# Designing a minibinder against a Corallincola DUF416 family protein

This site on a DUF416 family protein from Corallincola posed a mixed chemical problem: aliphatic and aromatic side chains lay among acidic residues and exposed backbone. A binder had to cover the greasy parts without leaving polar groups unpaired.

Target sequence: MASTAQLNQQLRELTPWQQLAFSACLSERMLPNYLLFSHAVEWGDGNILRNSMNAVWDALRSKTTQFNHERWQEKLADQIPDPQQFDMYGVWPALDATTALDTLFCQFAEPSSPAVVEISRLSRHTVKQYIQLSEGEEVDLKNHPLMQFEFEYQGELAEWLSDRAPTQKTIAALREAFLTPLESNLGLSQEE

Starting 63-residue minibinder: MTEEELKREMEELLKKLSPENRKNFEAMYNNPSLDFTSKLFLLGFAKADVEMEKEREERKKEQ

Modelled complex:
Amino acid sequence: MASTAQLNQQLRELTPWQQLAFSACLSERMLPNYLLFSHAVEWGDGNILRNSMNAVWDALRSKTTQFNHERWQEKLADQIPDPQQFDMYGVWPALDATTALDTLFCQFAEPSSPAVVEISRLSRHTVKQYIQLSEGEEVDLKNHPLMQFEFEYQGELAEWLSDRAPTQKTIAALREAFLTPLESNLGLSQEE
Amino acid sequence: MTEEELKREMEELLKKLSPENRKNFEAMYNNPSLDFTSKLFLLGFAKADVEMEKEREERKKEQ
Repeated sequence: MASTAQLNQQLRELTPWQQLAFSACLSERMLPNYLLFSHAVEWGDGNILRNSMNAVWDALRSKTTQFNHERWQEKLADQIPDPQQFDMYGVWPALDATTALDTLFCQFAEPSSPAVVEISRLSRHTVKQYIQLSEGEEVDLKNHPLMQFEFEYQGELAEWLSDRAPTQKTIAALREAFLTPLESNLGLSQEE
Repeated sequence: MTEEELKREMEELLKKLSPENRKNFEAMYNNPSLDFTSKLFLLGFAKADVEMEKEREERKKEQ
């Protein structure tokens, strides 16, 4: 079972392309959390997030650095929920999802940034907050099944990417192995 | 856990929420796109919402 230190070391050893693929995978995985929130409160446009991720996947398949991060950050800005406006738990996983996307867009602009480590942390933060609010602050996170699964998912993803070439076949295999069926870091999946 | 047990436990949690939060939560729970496994996770969402409302009430008392 990976520790935070071991996982961060694995992430730092990935190439820039592999780090982007890792970040894209986690951001895609967090998307259902936003969509559930957005539908429930009838606010935000989940298609903007979906389209941004489609553009991210296109960029990864083509190995281009021509991802238009400024355009997508402008579109995303109006989709970031304000916890003072939405006084409900569901806003927090949605905020983490949009924060991860903004960080991913910045990662395309500045590959030397620690964005992959921050997105890894955001995904774990979503799980940690869920556990602590629903089961209590005193719960043993280290041995909690949801936290263990999150660390295992991320460690396996990082290891899987570590010897993979930046190709369309790698992206297809990645999405099949880690995003099919799509289930968020909170266990949310949609039938459609 | 069965669908009837889930529904019963959920109803008890939702009684503890403000009217606005209950309405928003019911919209999540009744989302036709969610499978049953996702609805099981919504028990945790409801417990989280109940805890957040308790914390807000305690902050008001401290002011």

All structures and binding effects described here were computed, and none was measured. Changes always refer to binder residues, and each design was built on and compared with the best design so far.

## Helix 3 and its neighbors

The first design combined P32K, T37H, S38W and A48N. Binder P32 grazed target E191, and T37 had no steady partner. S38 lay against target L188 and hydrogen-bonded to the S189 backbone, while A48 rested on target Y89 and L133. The design came out far behind in the prediction, with no reliable placement. Tryptophan may have crowded the target loop.

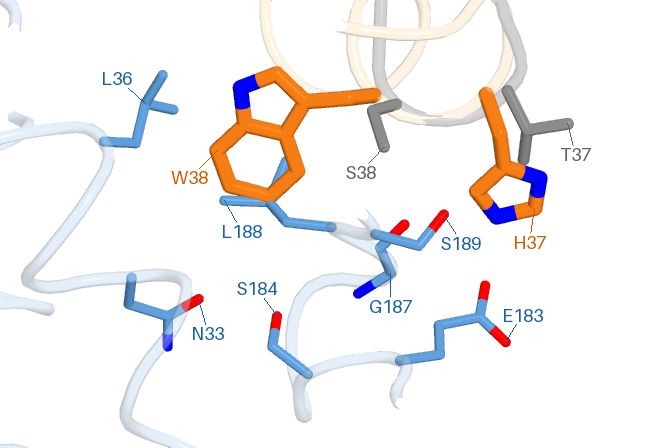
S38W and T37H near target L188 and S189, overlaid on the earlier pose, with old side chains gray, new ones orange and target residues blue. Each close-up shows one of several predicted models, with close polar atoms joined by dashes; the description keeps to bonds found in a majority of the models.

Next came D35N, F41N, F45R and D49V. The aspartates had hydrogen-bonded to target S189 and the Y89 backbone, and both phenylalanines had touched target Y130 and L186. The calculation strongly disfavored this set and found no convincing complex, plausibly because polar groups replaced two rings on a hydrophobic surface.

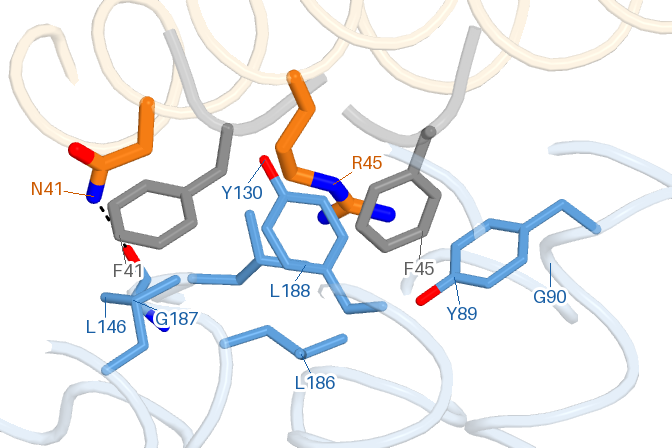
F41N and F45R near target Y89, Y130 and L186.

S33K and R56Y altered opposite ends of the interface, where S33 shared a backbone hydrogen bond with target E191 and R56 formed a salt bridge with target D87. The predicted effect was sharply negative, leaving the pose uncertain. Tyrosine could not have preserved that charge pair, though either change might have been responsible.

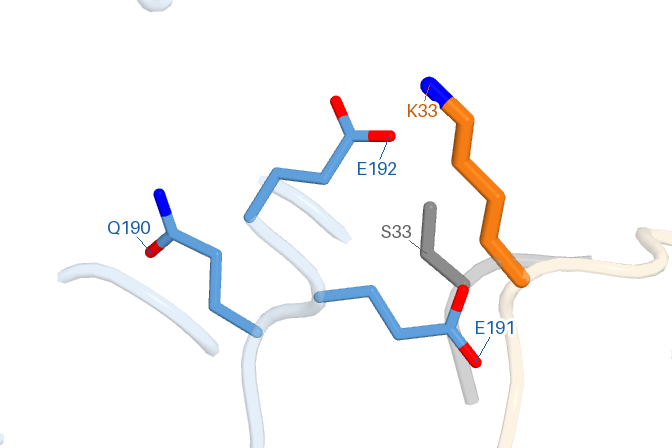
S33K near target Q190, E191 and E192.

A27E, N31R, A48L and E55R followed. A27 had touched target A40, N31 target H39, and A48 target Y89 and L133; E55 had no lasting contact. Together they were predicted to be very damaging, and no dependable pose emerged. Leucine may have been too large for the alanine's space.

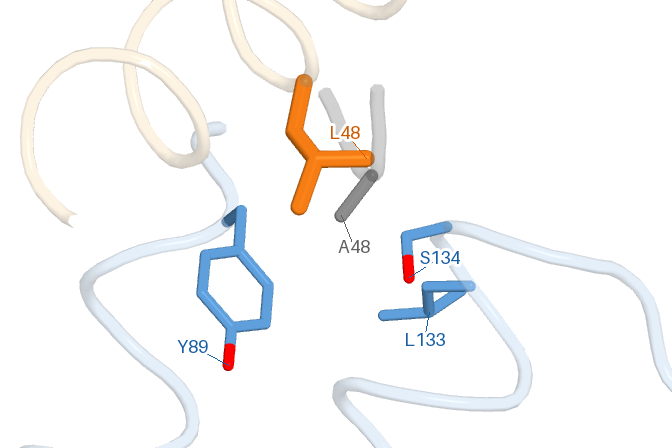
A48L near target Y89, L133 and S134.

Another design carried F41A, L42N, A48R and E51K. F41 had covered target Y130, L146, L186 and G187, and A48 target Y89 and L133, while L42 and E51 only brushed target L36 and L133, respectively. It fell far behind in the prediction and could not be placed confidently. Lost hydrophobic surface at 41 and 42 was one possible cause.

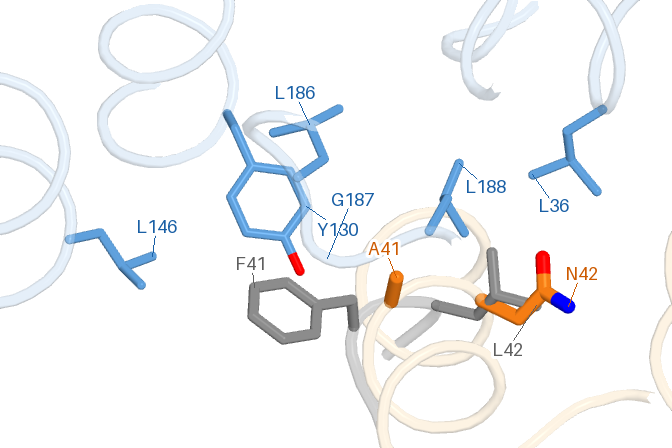
F41A and L42N near target L36, Y130 and L186.

N24S, G44A, D49E and E55D were chemically modest. N24 had met target V41 and M88, G44 had skimmed target Y130 and S134, D49 had bonded to the target's Y89 backbone, and E55 had no regular partner. The calculation heavily disfavored them, giving no trustworthy pose. Even one added carbon at 44 or 49 might have disturbed the fit.

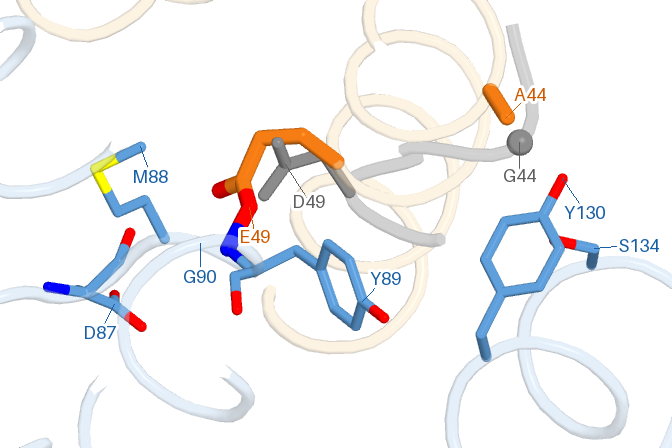
D49E and G44A near target Y89, Y130 and S134.

D35E was then paired with A48N. D35 had bonded to target S189 beside E191, and A48 sat on target Y89 and L133. The predicted effect was strongly negative. N48 gained a hydrogen bond to the target's S134 backbone, but E35 lost the S189 bond and brought its charge close to target E191, suggesting repulsion.

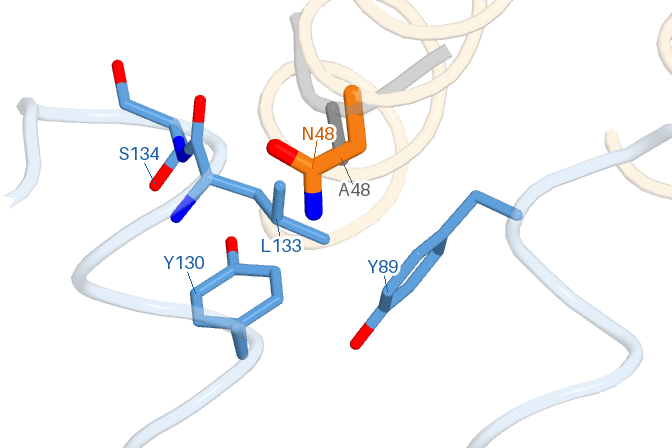
A48N near target Y89, L133 and S134.

S38D and M52I replaced the serine beside target L188 and S189 and a methionine touching target M88, Y89, W92 and L133. The pair came out far behind in the prediction, without a credible pose. Branched isoleucine perhaps lacked methionine's reach.

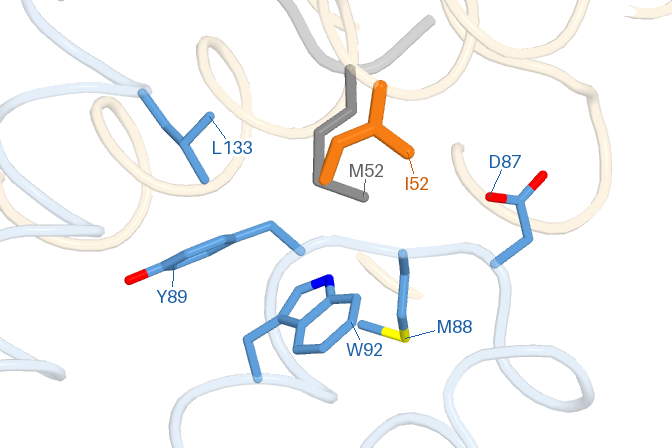
M52I near target M88, Y89, W92 and L133.

## Helix 2 and its partners

N24L and E51R changed the asparagine against target V41 and M88 and the glutamate at the fringe of target L133. This design was favored by the calculation and became the best design so far. L24 kept the same nonpolar neighbors, which probably suited it better, and R51 lay on target L133 and hydrogen-bonded to its backbone. Either could have supplied the gain.

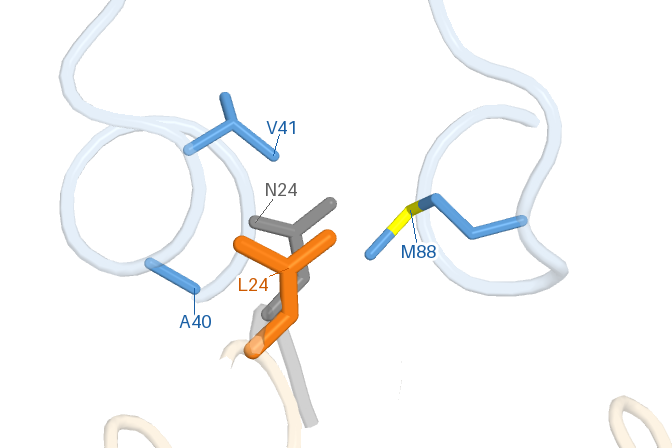
N24L near target A40, V41 and M88.

A27R and L34Y came next. A27 now had no steady contact, and L34 leaned on target L36. The pair was predicted to be advantageous and was carried forward. R27 formed a salt bridge with target E42 and bonded to the H39 and A40 backbones. Y34 spread across target P32, L36, L188 and Q190, adding hydrogen bonds, although only its L36 contact persisted in later models. Both appeared to reach partners that the shorter residues could not.

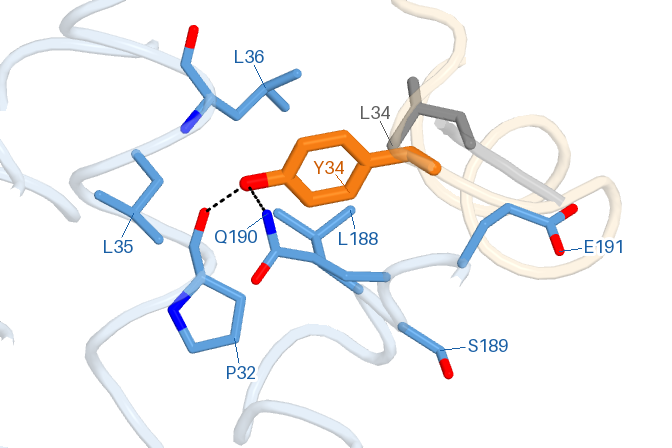
L34Y near target P32, L36, L188 and Q190.

## Around the target's C-terminal loop

M28L, S38D, F41I and L42I were made together. M28 had touched target L36 and A40, S38 target L188 and S189, and F41 the patch around target Y130 and L186; L42 barely reached target L36. The design came out ahead in the prediction, and all four were kept. L28 added target H39, D38 gained another bond to target S189, I41 traded target L146 for L188, and I42 settled against target L36. Closer aliphatic packing may have helped. The return of S38D cast suspicion on M52I for the earlier loss, although the surrounding sequence now differed.

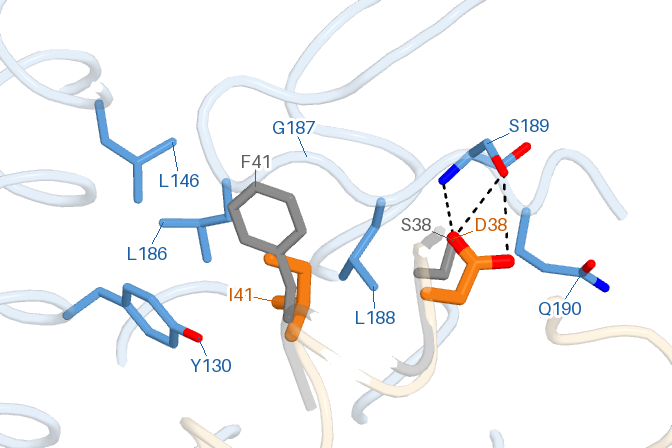
F41I and S38D near target Y130, L186, L188 and S189.

D38Y and K47P replaced the aspartate bonded to target S189 and a lysine resting on target S134. They were predicted to be highly damaging. Y38 touched more of the target but lost the hydrogen bonds. P47 still met target S134, yet proline probably strained helix 3, and I41 lost its backbone bond to target Y130.

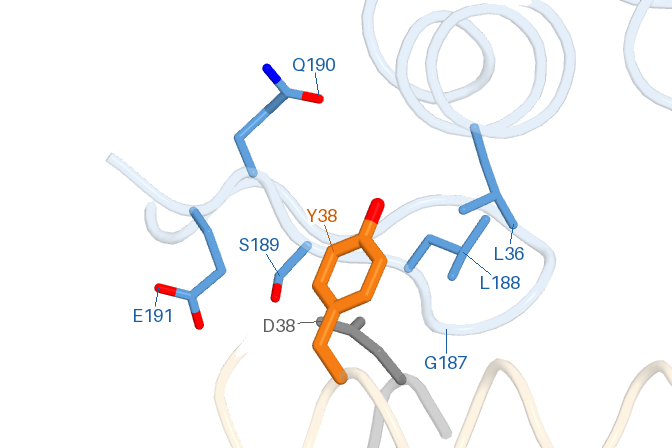
D38Y near target L36, L188 and S189.

Y34S and D38L removed the ring on target L36 and the carboxylate at target S189. The calculation strongly disfavored the result. S34 found no steady partner, L38 scarcely reached target L188, and R27 lost its salt bridge to target E42. Packing and polar anchoring seemed to have weakened together.

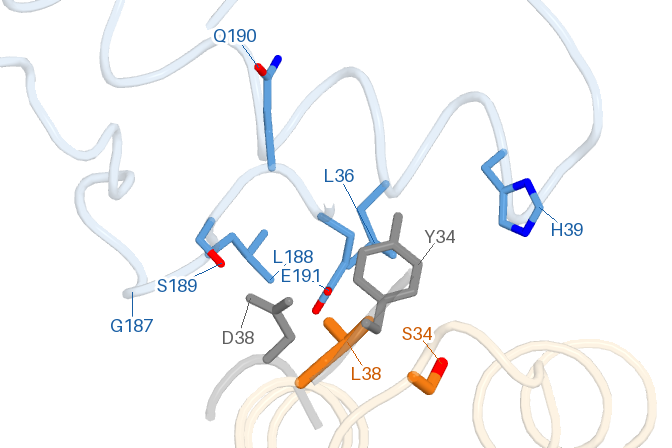
D38L and Y34S near target L36, L188 and S189.

S33L and D35H altered loop residues that by now did little: S33 had no steady contact, and D35 only grazed target S189. They were predicted to be tolerated, with essentially no change, and were not kept. L33 brushed target H39 and E192, and H35 engaged nothing consistently, so both positions were probably peripheral.

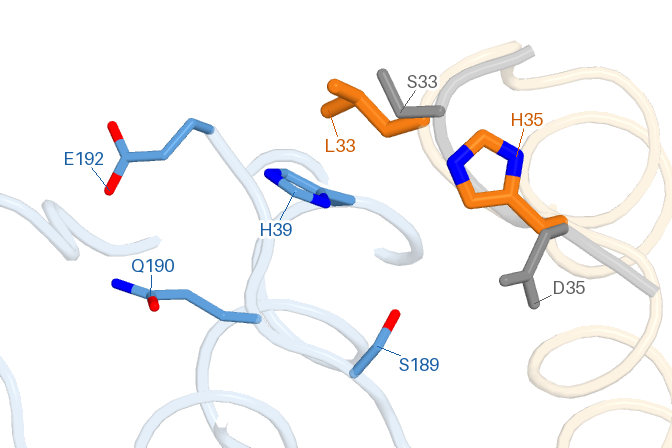
S33L and D35H near target H39, S189 and E192.

## The surface around target Y89 and Y130

F45H and A48R changed a phenylalanine touching target L36, Y89, G90, P93, Y130 and L186, and the alanine on target Y89 and L133. The predicted effect was negative. R48 bonded to the target's Y130 backbone, but H45 kept only target L36 and Y89, and I41 lost hold of target Y130. The new bond apparently could not repay the lost packing.

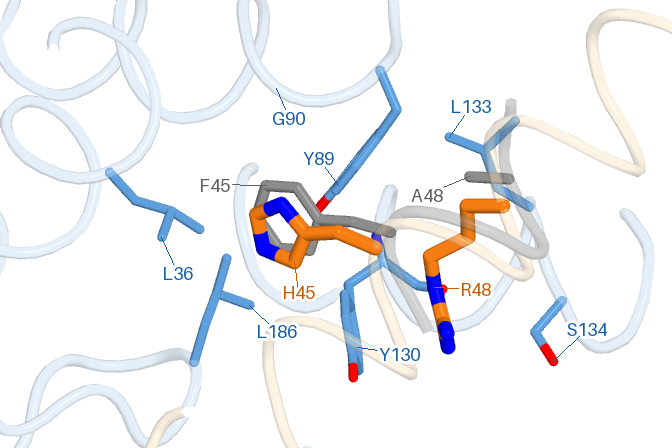
F45H and A48R near target Y89, Y130, L133 and L186.

## What the target wants

The best design overall carried N24L, A27R, M28L, L34Y, S38D, F41I, L42I and E51R. It came out far ahead of the start in the prediction, with a confidently modelled interface.

Final sequence: MTEEELKREMEELLKKLSPENRKLFERLYNNPSYDFTDKLIILGFAKADVRMEKEREERKKEQ

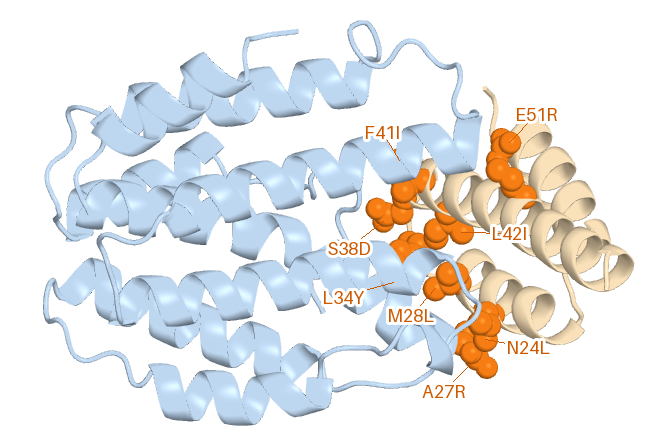
The final complex, with the target pale blue, the binder pale orange and changed side chains as orange spheres.

No change was tested alone, so these preferences are inferences. The predictions favor a hydrophobic center: binder F45 and I41 over target Y130 and L186, a small A48 and flexible M52 against target Y89 and L133, L24 on target V41 and M88, and L28, Y34 and I42 around target L36. Around it they favor well-matched polar groups: binder R27 at target E42, D38 at target S189, and D49 and R51 at the backbones of target Y89 and L133, respectively.

They argue against polar or tiny residues at binder 41, polar ones at 45, bulky ones at 38, anything larger than alanine at 48, proline within helix 3, and acidic side chains reaching toward target E191.